The target is the lateral flagellar chaperone protein (FlgN-like) from Escherichia coli.

Target sequence: MSIRLQQVKALLQGIRDDDALYDSLRELLQRQRICMIRRAREDLLAVNDEITQHYEQLHAHSHQRHSLLKMLGVSVNRDGLAQVFAWRSGGTKSGSATVVATP

Starting minibinder: DDDDDDDEDEAFEILYELHDELWEAFENGDEPIDALLEEAESYAEEYEEIDEDMARFFATLARTFRALKRHPEEADDFFILEIRRRRR

Modelled complex:
Amino acid sequence: MSIRLQQVKALLQGIRDDDALYDSLRELLQRQRICMIRRAREDLLAVNDEITQHYEQLHAHSHQRHSLLKMLGVSVNRDGLAQVFAWRSGGTKSGSATVVATP
Amino acid sequence: DDDDDDDEDEAFEILYELHDELWEAFENGDEPIDALLEEAESYAEEYEEIDEDMARFFATLARTFRALKRHPEEADDFFILEIRRRRR
């Protein structure tokens, strides 16, 4: 597996991980609301710890995603990500050589 | 004062109202939610010497919705676009 394919795989895995984190965070926000209504001080402390951990992971994943986009030689934005998705689809169809960005 | 339940209850009501306002701003994709975030941070400062846990609740509320809105200085439109594309 080429270095470019490994970098694309890492990029896509980070997006999946973030997707799961955002789903979990939305559930935690609903629980946070319930704790506030119930005046559940101890439960709110615990839910807030989980939310903080999710936030820290999302921040770390964003930093990694930016680094991967730079190494792949694409724009560090949605256009660059879309280009990477197009590579994955095109590479699968042709089964051909990877387009290699210059260093 | 023997009405400490009223003070705590009032603080939780403020917290809950801010949560609902922030949630609505996020769901609507309202970019000017910064005023609500500043309000939450202001309450966190206000409670620092009154009720340490309550100050943390307000601070965490602001951090939570700031993360959902978009990253701080390191985050960019890419991160926010992925959240909205997926959920909207």

All structures and binding outcomes here are computed predictions, and none has been measured.

The first step gives the binder methionine in place of Phe57, valine in place of Thr64 and threonine in place of Phe78, and is predicted to weaken binding. In helix 3, Met57 keeps the target's Leu44 and Leu45 but loses Arg41, while Val64 meets target Ile51 as threonine did. In helix 4, Thr78 only grazes target Arg65, where phenylalanine packed. Lost aromatic surface is a plausible cause.

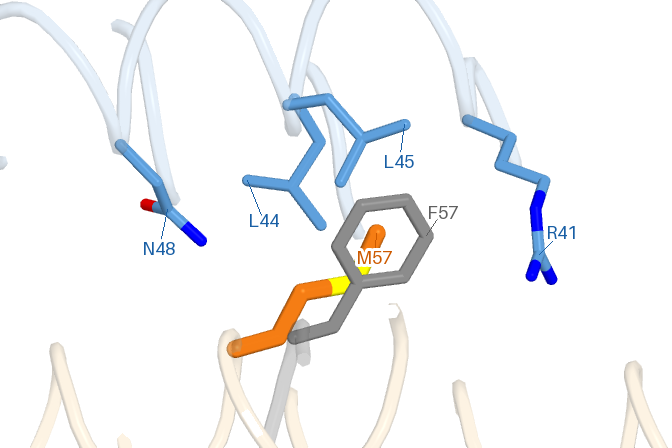
Methionine in place of Phe57 near target Arg41, Leu44 and Leu45, with the old side chain gray, the new orange and target residues blue. Only one of the repeated predictions is pictured each time, with dashes for its possible hydrogen bonds; the description keeps to bonds found in a majority of the models.

Serine in place of Asp9, tyrosine in place of Phe12 and arginine in place of Glu74 leave predicted binding about the same. In helix 1, Ser9 trades a salt bridge to target Arg39 for hydrogen bonds, and Tyr12 preserves the ring's packing against target Met36 and Arg39. Arg74 makes only faint contact. The helix 1 replacements seem to do much the same job, and the starting design remains the running best.

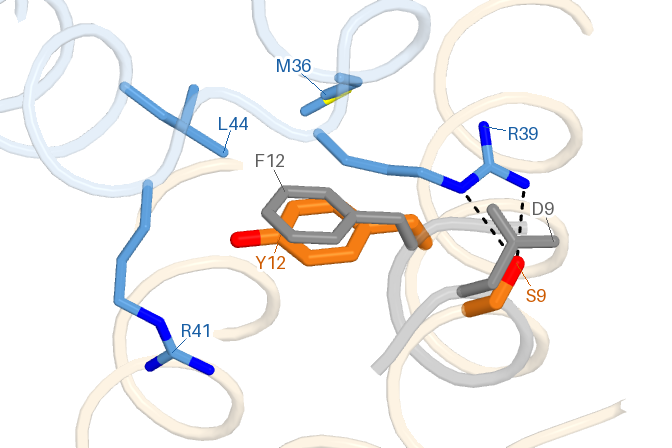
Tyrosine in place of Phe12 and serine in place of Asp9, near target Met36 and Arg39.

Leucine in place of Phe57, on its own, is expected to hurt. The ring spanned the target's Arg41, Leu44 and Leu45, whereas leucine holds only Leu44, and the binder shifts. Binder Asp53 picks up target Leu45, but this patch appears to need a broader hydrophobic face than leucine offers.

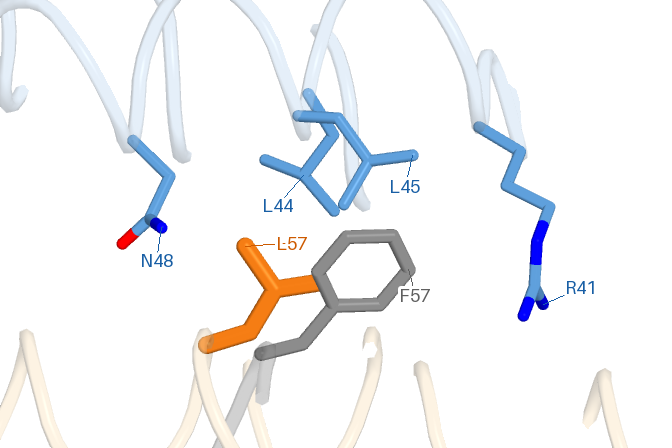
Leucine in place of Phe57, beside target Arg41, Leu44 and Leu45.

With asparagine in place of Arg87, near the end of helix 4, the predicted effect is neutral. The swap removes a positive charge close to target Arg26, along with most of the packing against it, and the pose moves. Relieved repulsion and lost contact may cancel.

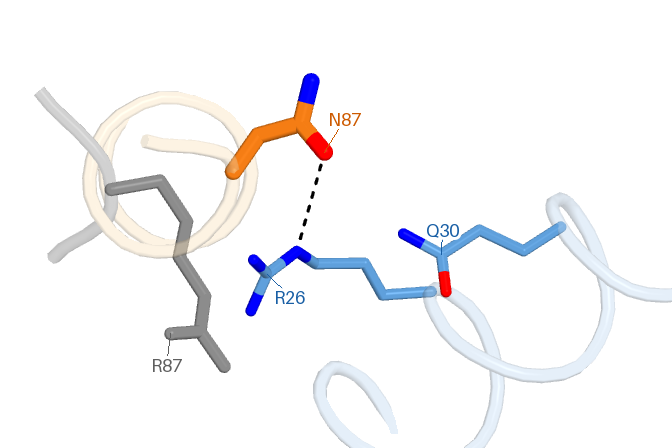
Asparagine in place of Arg87 near target Arg26 and Gln30, with the old binder overlaid on the new pose.

The next step puts tryptophan in place of Glu27, tyrosine in place of Phe79 and tryptophan in place of Glu82, with little change in predicted binding. Trp27 lies against target Arg26 instead of forming a salt bridge. Tyr79 loses phenylalanine's contact with target Tyr22, and position 82 has no stable partner before or after. The added aromatic bulk seems to go mostly unused.

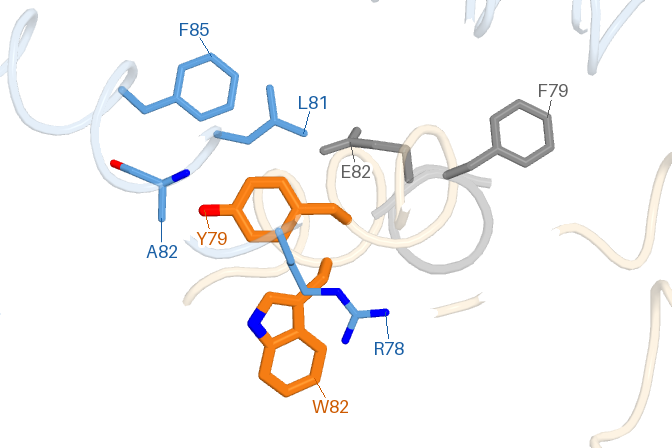
Tyrosine in place of Phe79 and tryptophan in place of Glu82, overlaid near target Arg78, Leu81 and Phe85.

Asparagine in place of Thr64 is predicted to strengthen binding. Threonine, midway along helix 3, rested on target Ile51; asparagine hydrogen-bonds to target Thr52 and lies against Tyr55. Its longer amide side chain probably reaches a polar partner that threonine could not. The binder resettles, its Arg86 gaining target Tyr22 while its His19 and Ala67 lose contacts. This design becomes the running best.

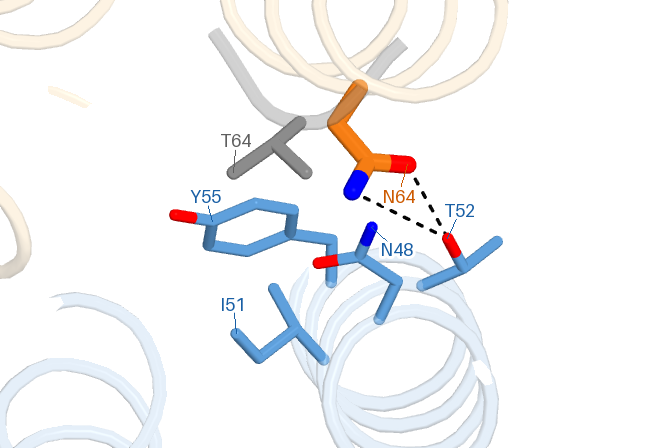
Asparagine in place of Thr64, overlaid near target Ile51, Thr52 and Tyr55.

With isoleucine in place of Arg63, the modelled interface deteriorates sharply. Arginine only brushed target Thr52, and isoleucine has no lasting contact, so direct interactions explain little. However, the pose shifts, the neighbouring Asn64 loses its hydrogen bond, and binder Phe78 and Phe79 leave target Arg65 and Leu58, respectively. The damage may therefore be indirect.

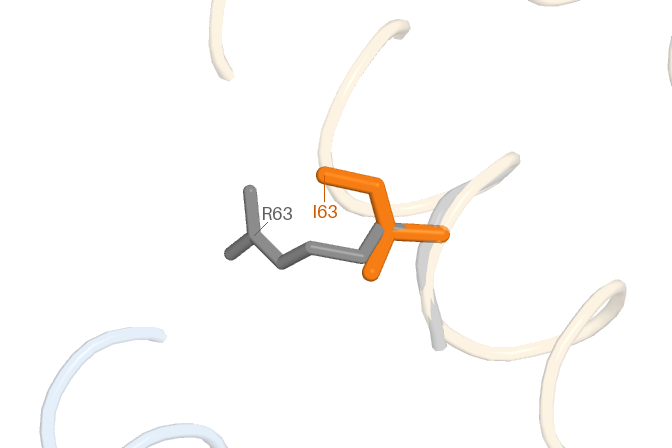
Isoleucine in place of Arg63, overlaid, with no target residue near enough to draw.

Glutamate in place of Asp9, isoleucine in place of His71 and proline in place of Phe78 are together expected to hurt greatly. Glu9 keeps the salt bridge to target Arg39 but not the backbone hydrogen bond. Ile71 still touches target His59 but cannot hydrogen-bond to it. Pro78 retains target Arg78 while losing Arg65 and Leu81, and binder Phe12, Glu13 and Tyr16 also shed contacts. Proline may disturb helix 4, though this step cannot single it out.

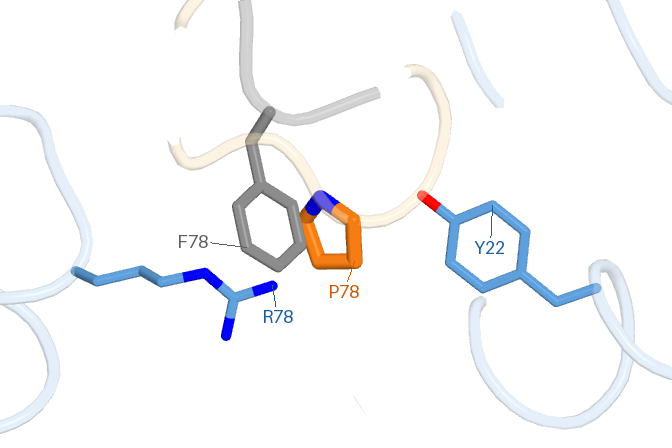
Proline in place of Phe78, overlaid near target Tyr22 and Arg78.

A variant with threonine in place of Phe12, leucine in place of Phe57 and methionine in place of Asp76 is predicted to bind much more weakly. Small Thr12 loses target Met36 and scarcely reaches Arg39. Leu57 keeps the ring's partners this time, and Met76 loses a faint contact with target His66. In the shifted pose, binder Leu15 leaves target Met36 and binder Tyr16 loses its hydrogen bond to target Arg33. A loosened helix 1 may add to the cost of Leu57.

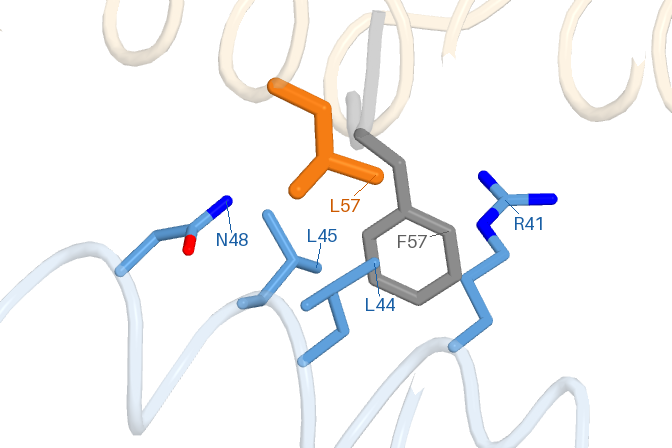
Leucine in place of Phe57, with target Arg41, Leu44, Leu45 and Asn48.

Lysine in place of Phe79 makes no real difference to predicted binding. In the running best, the ring lies on target Leu58, His59 and Ser62; lysine instead forms a salt bridge with target Asp19 and touches Tyr22. Binder Arg86 loses those same partners, so the swap may simply pass a role between residues.

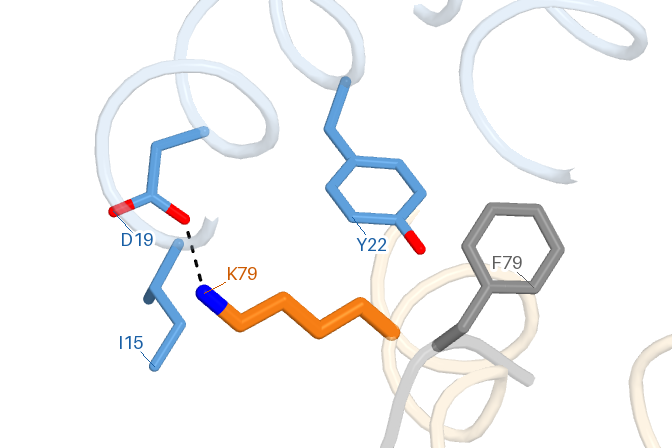
Lysine in place of Phe79, overlaid near target Ile15, Asp19 and Tyr22.

For asparagine in place of His19, leucine in place of Phe57 and alanine in place of Asn64, the predicted effect is strongly negative. Binder Asn19 still hydrogen-bonds to target Gln32 but no longer reaches Arg33. Leu57 loses target Arg41, and Ala64 touches target Tyr55 with no amide to offer Thr52. Removing both the ring and the amide that single swaps favored likely accounts for much of the drop.

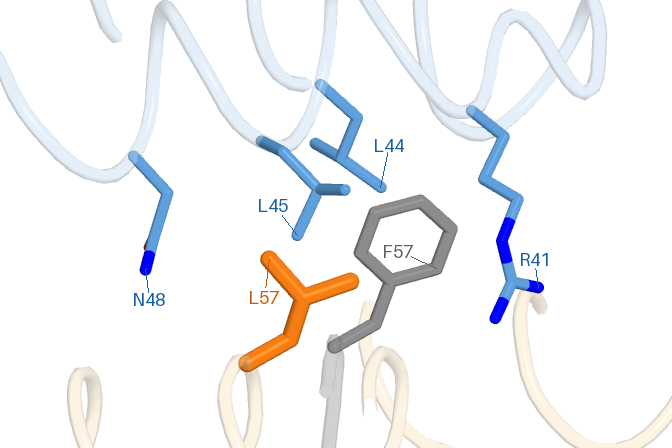
Leucine in place of Phe57, next to target Arg41, Leu44 and Leu45.

Methionine in place of Tyr16, glycine in place of Asp51 and leucine in place of Arg70 are predicted to weaken binding. Met16 preserves hydrophobic contact with target Met36 and Ile37 but gives up tyrosine's hydrogen bond and packing with Arg33. Gly51, in a loop, drops the salt bridge to target Arg41, while Leu70 loses only a light touch on target His59. The lost arginine interactions are the likelier cause.

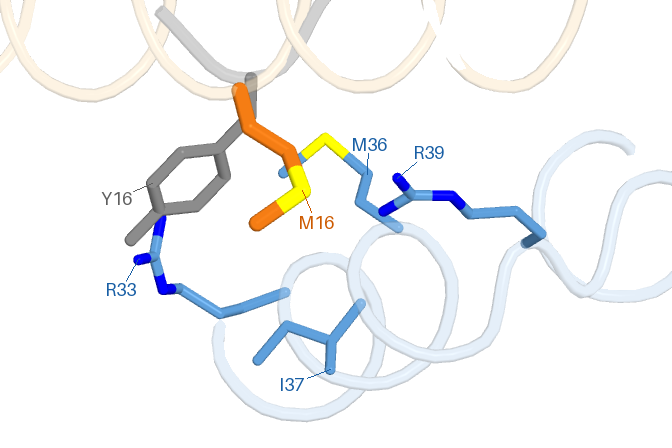
Methionine in place of Tyr16, near target Arg33, Met36 and Ile37.

With isoleucine in place of Ala67, isoleucine in place of His71 and phenylalanine in place of Glu82, the modelled interface improves. Ile67 reaches target Tyr55, which alanine no longer held. Ile71 gives up the hydrogen bond to target His59 but packs against both Leu58 and His59. Phe82 only skims target Tyr22, where glutamate packed, and helix 4 loses other contacts. This suggests the gain comes from hydrophobic packing along helix 3, although no swap is isolated. All three pass into the running best.

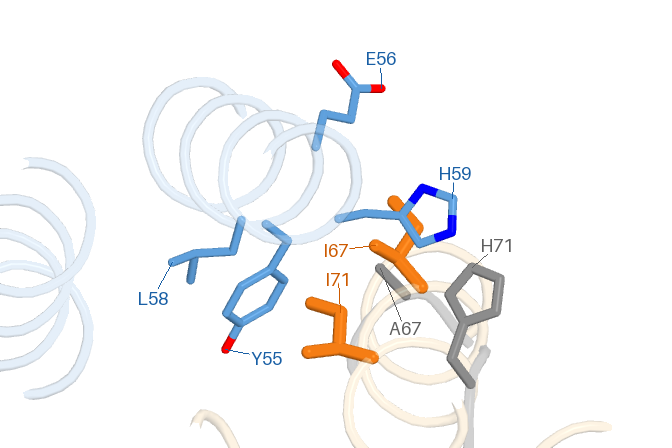
Isoleucines in place of His71 and Ala67, overlaid near target Tyr55, Leu58 and His59.

Lysine in place of Leu15, tyrosine in place of Phe57 and histidine in place of Phe78 are expected to hurt severely. The variant cannot be placed reliably on the target, so its contacts are unknown. Beforehand, Leu15 sat on target Met36, Phe57 covered its usual patch, and Phe78 had no stable partner. A charge and a hydroxyl may be poorly tolerated at the two packed sites.

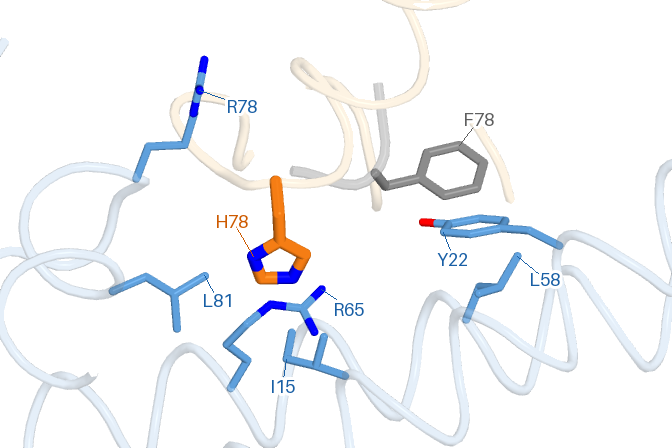
Histidine in place of Phe78, laid onto the earlier pose near target Tyr22, Arg65 and Arg78.

Another step puts leucine in place of Phe57, alanine in place of Asn64 and tyrosine in place of Phe78, and is predicted to weaken binding greatly. Leu57 exchanges target Arg41 for Asn48, Ala64 loses target Thr52, and Tyr78 makes only glancing contact. As the pose moves, binder His19 gains contacts, but binder Leu68 and Ile71 slip from target Tyr55 and His59, respectively. Phe57 and Asn64 may together help seat helix 3.

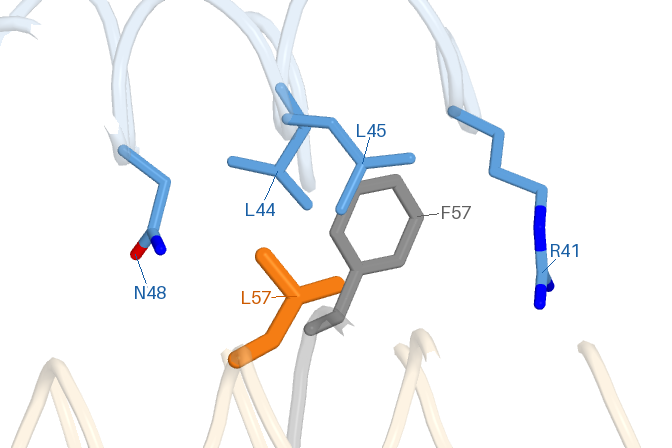
Leucine in place of Phe57, alongside target Arg41, Leu44, Leu45 and Asn48.

Isoleucine in place of Glu74, at the end of helix 3, leaves predicted binding essentially unchanged. Glutamate made a hydrogen bond with target His59, plus packing and a backbone hydrogen bond with His66; isoleucine keeps none of these. The contacts do not explain the tolerance, though water may compete for such bonds.

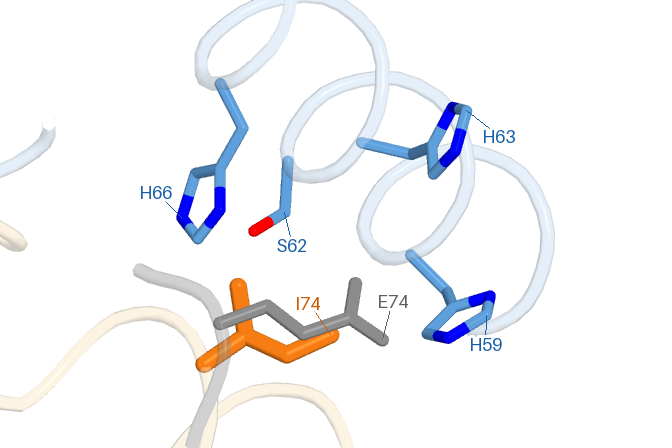
Isoleucine in place of Glu74, near target His59, Ser62 and His66.

Leucine in place of Phe79 has a neutral predicted effect. Phenylalanine has no persistent contact in the running best, while leucine meets target Tyr22. Like the lysine swap, this suggests that position 79 contributes little, and the running best stands.

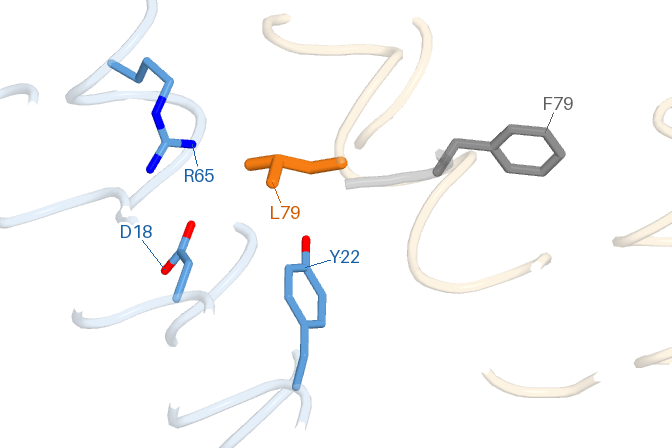
Leucine in place of Phe79, near target Asp18, Tyr22 and Arg65.

With tyrosine in place of His19, alanine in place of Arg56 and alanine in place of Phe57, the design is predicted to bind more weakly. Binder Tyr19 lies against target Gln32 and Met36 but lacks histidine's hydrogen bond to Gln32 and contact with Arg33. Both alanines hardly reach the patch around target Leu45. Binder Asp53 gains packing there, apparently too little to compensate.

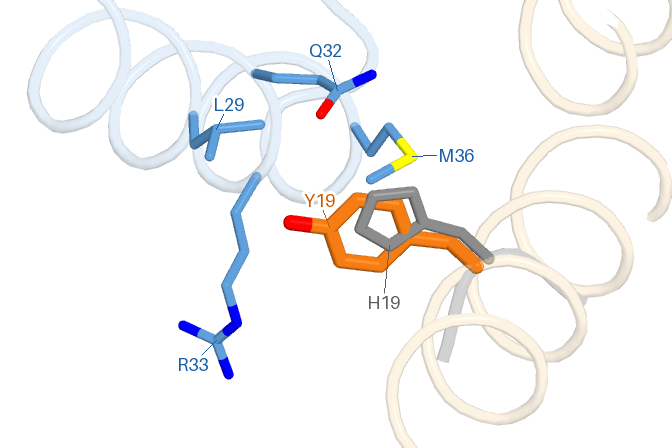
Tyrosine in place of His19, near target Gln32, Arg33 and Met36.

The best design overall carries asparagine in place of Thr64, isoleucines in place of Ala67 and His71, and phenylalanine in place of Glu82. Its interface is modelled with confidence, and it is predicted to bind far more tightly than the starting design.

Final sequence: DDDDDDDEDEAFEILYELHDELWEAFENGDEPIDALLEEAESYAEEYEEIDEDMARFFATLARNFRILKRIPEEADDFFILFIRRRRR

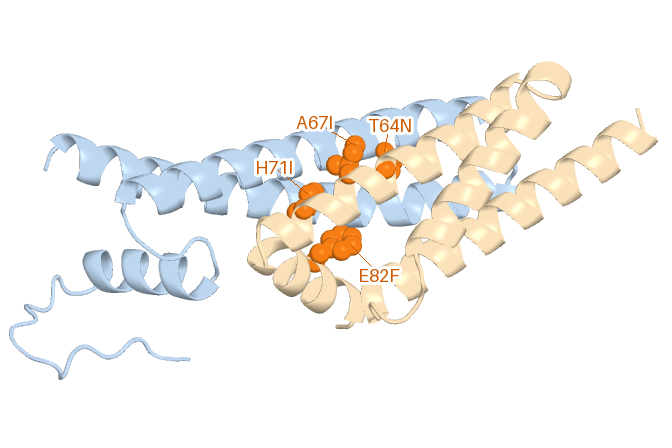
The final complex, with the target pale blue, the binder pale orange and side chains that differ from the start as orange spheres.

The predictions favor a binder that holds this target through helices 1 and 3. On helix 3, the clearest preferences are phenylalanine at 57, across target Arg41, Leu44 and Leu45, and asparagine at 64, hydrogen-bonded to target Thr52. Branched hydrophobic side chains at 67 and 71 appear to suit target Tyr55, Leu58 and His59.

On helix 1, the evidence comes from contacts and combined swaps. It favors an aromatic ring at 12 and leucine at 15 against target Met36, tyrosine at 16 for target Arg33, and histidine at 19 for target Gln32. Acidic binder residues meet the target's arginines: Asp9 pairs with Arg39, Asp20 with Arg33, and Glu8, Asp51 and Asp53 with Arg41.

Binder positions 74, 79 and 87 tolerate the single swaps tried. The predictions argue against shrinking Phe57 or putting isoleucine at 63 and, less directly, against alanine at 64, threonine at 12, lysine at 15, proline at 78, and stripping the polar groups from Tyr16 and Asp51.